Side-chain preferences of a minibinder against a Myroides WYL domain-containing protein

The target is a WYL domain-containing protein from Myroides, possibly a single domain of it. Its site combines a strand open to backbone pairing with an adjacent helix and loops.

Target sequence: MTSNEIFELDTTSICELVGKRFMVSYKEERNGKVESVSRDKKLIALDYTDKQQVNHYIFSDGMQHFKVPHAQLVTMTQL

Starting minibinder, 89 residues: QLVVTISSEETLKEFYAFLVENYGDSMKAKVESGARIVSVEVNFKSDDEGVFVFTFDSGRFFFLVVALKDLPERLRRIVKAKAAAKRSQ

A model of the two together, with the target as the first chain:
């Protein structure tokens, strides 16, 4: 599922994704380079903007939470 | 699937405090804009966990999976009471 596909989901479909585990591909900047990384994470929260568009995601590995802006998300594939 | 809605102003203020305490940095833009929670919808995954959909007065949403044991006791009781009332219908 791509970031653009997530952007078009209704609230019922979003509720089905929240709480699930995904292989998450997202962009990360390191020393001026943008690279894609993939991680096994649980989607625990999703935040919307005032234009009712996804702003960012909160993922967890069970120990830490980390925030991924929508612009940096590439894909989520449910495990 | 069990879904309950909470719209009591006092309860919504308690939910807001819970969100700020635990997810304040993730909600910083909503807090700074003066947004208020106008409803909470709880979509139960099990007896012990649900996806909480927080609707703000600007029409914005915040989706969060919450284990009921992690809620403040008063909020947990309210959510469970709503679930029990819904089941008896």

The binder's fourth strand pairs with target Ile44, Leu46 and Tyr48, while its side chains reach target Thr11, Ile14, Cys15 and Val18 on one side and Ala45, Asp47 and Ile58 on the other. All structures and binding changes are computed predictions, not measurements. Each mutant is compared with its parent, the best design so far, and all mutations are in the binder.

1. Arg60Gly+Val65His alters the fourth strand, where Arg60 rests against target Thr49 and Asp50, and Val65 against target Val18, Gly19 and Ile44. With these mutations, the binder likely ranks above the starting design, and it becomes the parent. Gly60 makes little contact, while His65 loses Val18 but keeps Gly19 and the backbone bond to Ile44. Binder Asp25 gains a backbone hydrogen bond to target Lys67. Neither mutation can be credited alone.

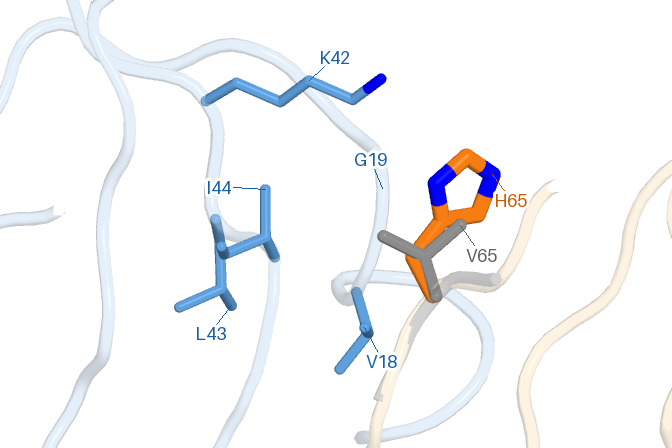
Val65His, with the old side chain in gray, the new in orange, and target residues including Val18, Gly19 and Ile44 in blue. Each close-up shows one of several predicted models, with close polar atoms joined by dashes; a bond that most other predictions lack is treated as absent in the text.

2. Phe63Arg+Leu64Gln changes the middle of that strand. Phe63 contacts target Thr11, Ile14, Cys15, Leu46 and Tyr48, whereas Leu64 only grazes the surface. This mutant is predicted to bind far worse. No reliable binding geometry emerges, so new contacts cannot be assigned. A charge in a largely nonpolar pocket is a plausible cause, although Gln64 may contribute.

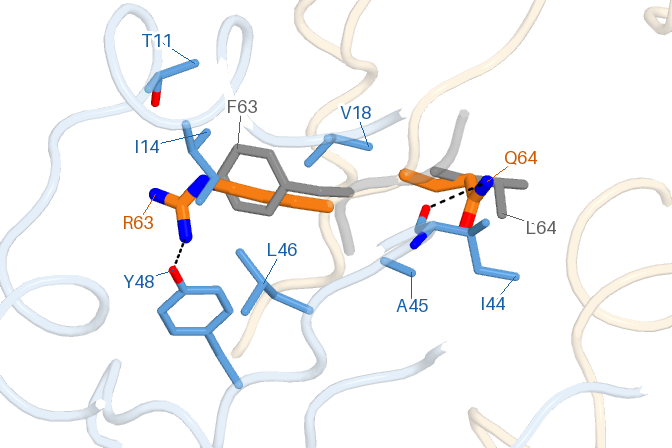
Phe63Arg+Leu64Gln, with target Thr11, Ile14, Ala45, Leu46 and Tyr48.

3. Phe63Trp enlarges the ring lying between the target's helix and its Leu46 and Tyr48. In the model, the mutant looks like a step backward. Tryptophan touches the same residues and keeps the backbone bond to Leu46, so the contacts do not explain the decline. The larger ring may fit less comfortably.

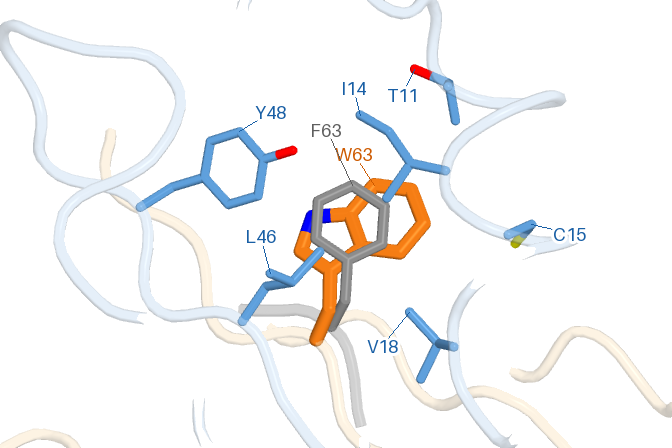
Phe63Trp among target Thr11, Ile14, Cys15, Leu46 and Tyr48.

4. Lys30Leu+Phe63Ile replaces the same pocket ring and a lysine in the binder's second helix, which forms a salt bridge with target Asp47 and a hydrogen bond to the target Tyr48 backbone. If these mutations were made, binding would be expected to suffer severely. Leu30 loses both polar interactions, and Ile63 packs only against target Ile14 and Tyr48, although binder Val53 now reaches target Thr11. Either the polar loss or the reduced packing could be responsible.

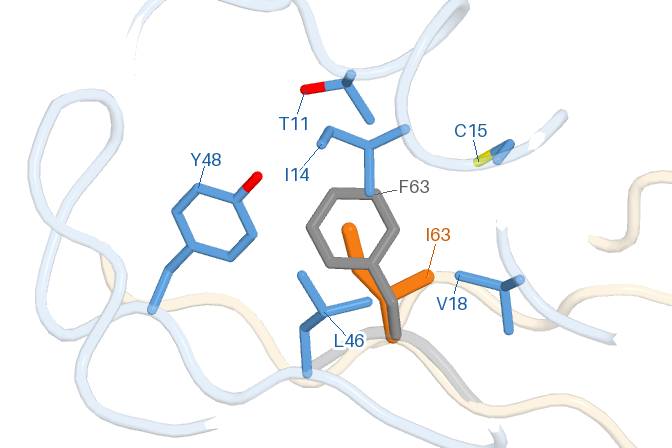
Phe63Ile with target Thr11, Ile14, Cys15, Leu46 and Tyr48.

5. Ser58Thr+Leu64Tyr changes a loop residue that brushes target Asp50 and a strand residue that skims target Val18, Ile44 and Ala45. With this pair, the binder likely ranks alongside the parent, which is retained. Thr58 hydrogen-bonds to Asp50, while Tyr64 remains peripheral. The new bond may do little more than replace one with water.

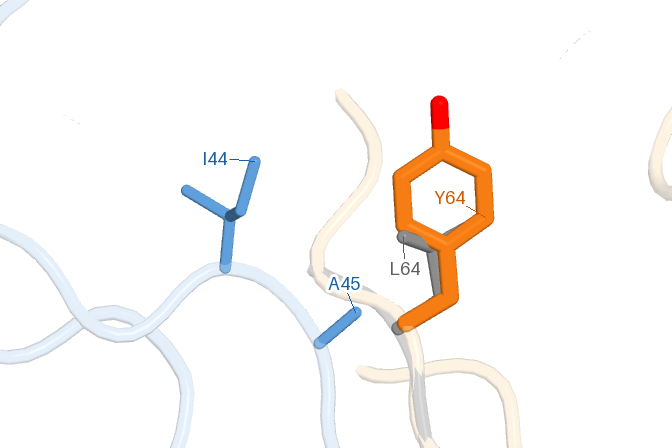
Leu64Tyr beside target Ile44 and Ala45.

6. Phe63Glu puts an acid in place of the ring contacting the target's helix, Leu46 and Tyr48. The mutant binds far worse, according to the prediction. Glu63 keeps the backbone pairing and both touches and hydrogen-bonds to Tyr48, but its packing against the helix and Leu46 is gone. This isolated change suggests that the pocket needs a nonpolar occupant, since a carboxylate is costly to remove from water.

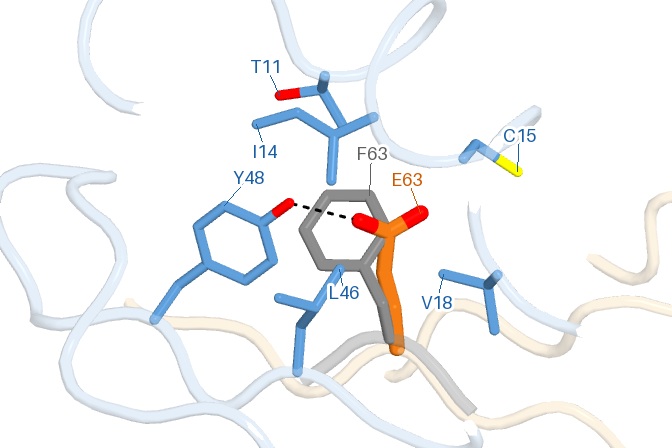
Phe63Glu with target Thr11, Ile14, Cys15, Leu46 and Tyr48.

7. Ser26Ala removes a hydroxyl from the binder's first helix, where the serine leans on target Ile58. The computed result looks neutral, and the parent stays. Ala26 still touches Ile58 and gains a backbone hydrogen bond to target His56, while binder Asp25 loses its bond to target Lys67. The hydroxyl appears dispensable.

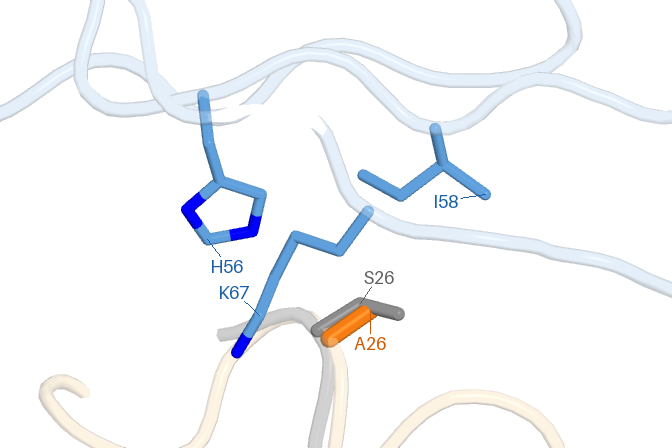
Ser26Ala near target His56, Ile58 and Lys67.

8. Val51Phe+Gly60Tyr introduces aromatic rings at Val51, which meets target Cys15 and Val18 from the third strand, and at Gly60, which scarcely reaches the target. Were both made, predicted binding would be compromised. Phe51 keeps the same partners and Tyr60 lies against target Thr49 and Asp50, but binder Lys30 and Asp25 lose their hydrogen bonds to target Tyr48 and Lys67, respectively. The added bulk may shift how the binder sits.

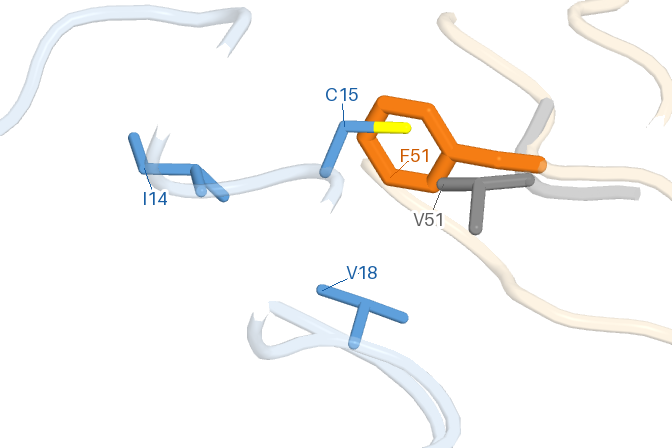
Val51Phe facing target Ile14, Cys15 and Val18.

9. Lys30Phe replaces the lysine that engages target Asp47 and the Tyr48 backbone. With this mutation, the binder likely ranks below the parent. The ring settles against target Asp47 and Thr49 but supplies neither a salt bridge nor a hydrogen bond. Nonpolar contact seems a poor substitute for charge pairing here.

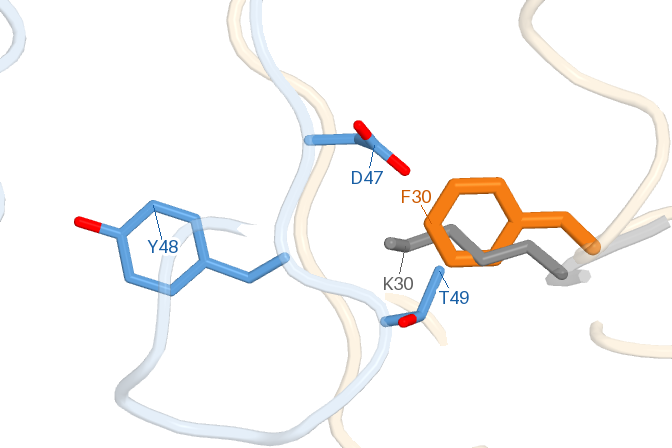
Lys30Phe beside target Asp47, Tyr48 and Thr49.

10. Lys30Leu+Phe61Val exchanges that salt-bridging lysine and a fourth-strand ring lying against target Tyr48. This mutant is expected to bind worse. Leu30 touches target Thr49 in place of the polar interactions, and Val61 keeps its backbone bond to Tyr48 but no longer packs against it. Both losses plausibly matter, in unknown proportions.

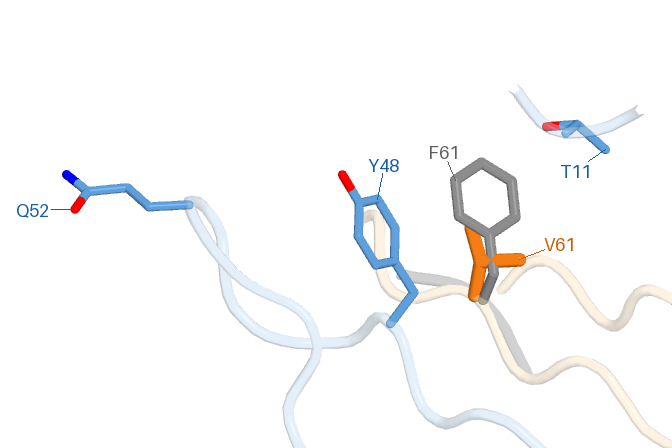
Phe61Val with target Thr11, Tyr48 and Gln52.

11. Phe61Met trades the ring beside target Tyr48 for a flexible, unbranched side chain. In the model, this mutant looks like an improvement, and it becomes the parent. Met61 preserves the packing and backbone bond with Tyr48 and also reaches target Thr11. Its flexibility may let it follow this surface more closely than a rigid ring does.

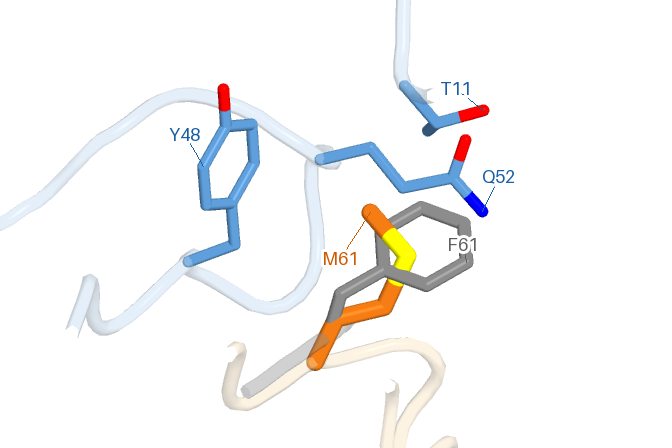
Phe61Met with target Thr11, Tyr48 and Gln52.

12. Val51Met+Met61Glu alters the valine touching target Cys15 and Val18 and the methionine touching target Thr11 and Tyr48. If these mutations were made, binding would be expected to weaken greatly. Met51 retains its partners, but Glu61 keeps only the backbone bond. Lost nonpolar packing at position 61 is the likelier cause, though it is not isolated.

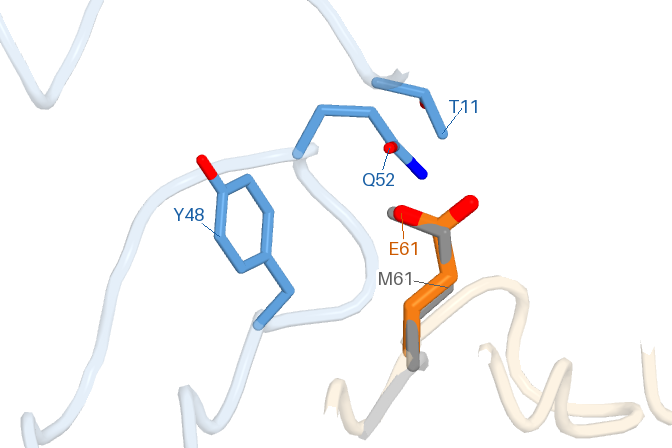
Met61Glu with target Thr11, Tyr48 and Gln52.

13. Lys45Met+Phe63Ile changes the second and fourth strands. Lys45 hydrogen-bonds to the backbone of target Cys15 and, in the starting design, lies near the like charge of target Lys20. Phe63 contacts the target's helix and Tyr48. With this pair, the binder likely ranks above the parent and replaces it. Met45 only brushes target Val18 and Lys20, Ile63 keeps the backbone pairing and Tyr48 contact, and binder Val53 takes over from Met61 against target Thr11. Removing a positive charge near Lys20 may help. Unlike mutant 4, this design combines Ile63 with Lys30, Met45 and Met61, so the outcome with isoleucine seems to depend on the accompanying residues.

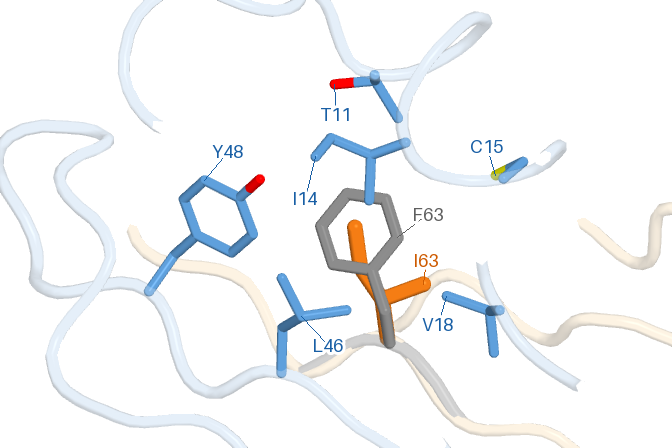
Phe63Ile among target Thr11, Ile14, Cys15, Leu46 and Tyr48.

14. Gly59Lys+Ile63Leu replaces a glycine whose backbone hydrogen-bonds to target Gln52 and the isoleucine resting on target Tyr48. The mutant is predicted to bind worse. Leu63 reproduces the isoleucine's contacts, while Lys59 loses the Gln52 bond and merely skims target Thr49 and Asp50. That loss may explain the decline, although leucine's different branching could also count.

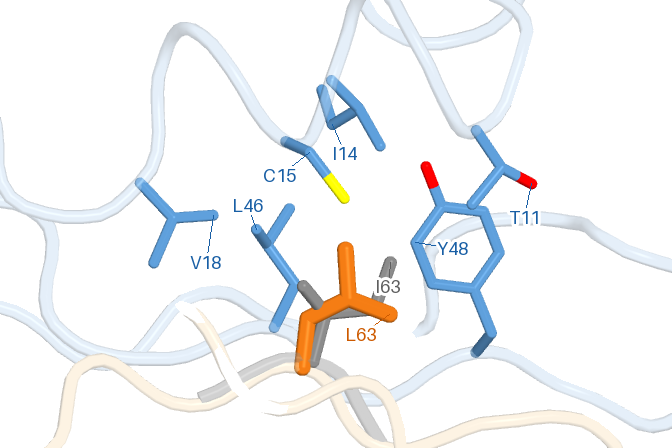
Ile63Leu with target Thr11, Ile14, Cys15, Leu46 and Tyr48.

15. Lys30Tyr+Met45Leu changes the lysine paired with target Asp47 and the methionine grazing target Val18 and Lys20. As modelled, the mutant looks like a setback. Tyr30 touches Asp47 and hydrogen-bonds to both it and the target Tyr48 backbone, while Leu45 has no persistent contact. Neutral hydrogen bonds may be unable to replace the salt bridge, but Leu45 could share responsibility.

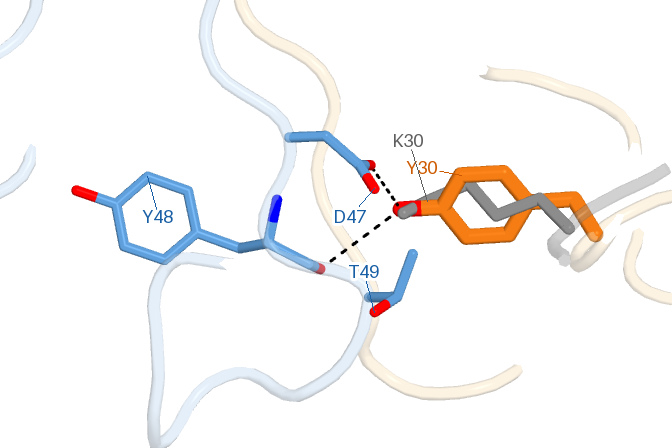
Lys30Tyr beside target Asp47, Tyr48 and Thr49.

16. Met61Arg+His65Pro alters both ends of the paired segment, where Met61 meets target Tyr48 and His65 meets target Gly19 and Ile44. Were these mutations made, predicted binding would be badly compromised. Arg61 keeps its Tyr48 contacts and adds hydrogen bonds to target Thr11 and Gln52. Pro65 touches target Val18, Gly19 and Ile44 but loses the backbone bond to Ile44. Proline lacks an amide hydrogen, so disrupted strand pairing is a likely cause, though the charge at position 61 may also cost.

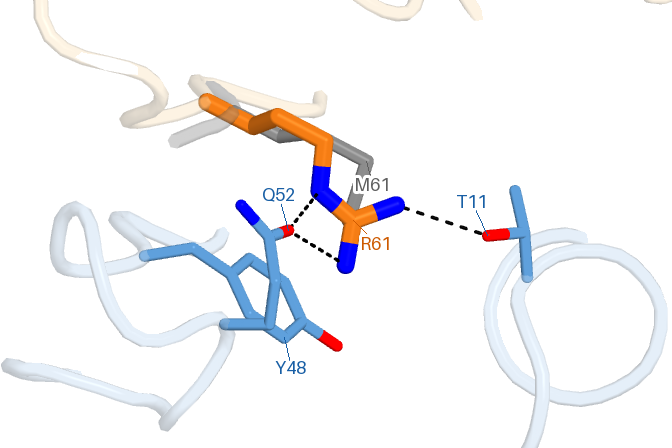
Met61Arg with target Thr11, Tyr48 and Gln52.

The best design overall is mutant 13, which carries Lys45Met+Arg60Gly+Phe61Met+Phe63Ile+Val65His. Its interface is confidently modelled, and it is predicted to bind far better than the starting design.

Final sequence: QLVVTISSEETLKEFYAFLVENYGDSMKAKVESGARIVSVEVNFMSDDEGVFVFTFDSGGMFILHVALKDLPERLRRIVKAKAAAKRSQ

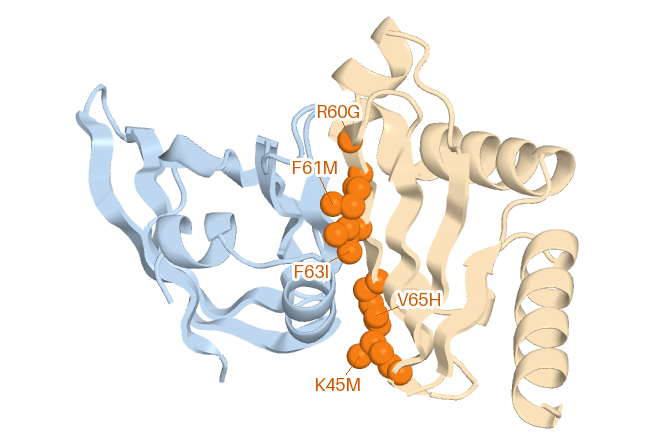
The final complex, with the target in pale blue, the binder in pale orange and side chains that differ from the start as orange spheres.

The predictions favor a binder whose positions 61, 63 and 65 pair through the backbone with target Tyr48, Leu46 and Ile44. Position 61 does best with methionine, long and nonpolar against Tyr48. Position 63 suits a hydrophobic residue smaller than tryptophan: phenylalanine, or isoleucine alongside Lys30, Met45 and Met61. Histidine serves at 65, introduced together with Gly60. Around this strand, the favored design keeps Lys30 for target Asp47 and Gly59 for target Gln52, sets Val51 and Val53 against the target's helix, and lays Phe62 across target Ala45 to Asp47 and Ile58. The changes tried at binder positions 26 and 58, and tyrosine at 64, make little difference.

The predictions argue against glutamate or tryptophan at 63 and against giving up the positive charge at 30. On evidence from paired mutations only, they also disfavor arginine at 63, charged residues at 61, added bulk at 51, 59 and 60, and proline in the pairing strand.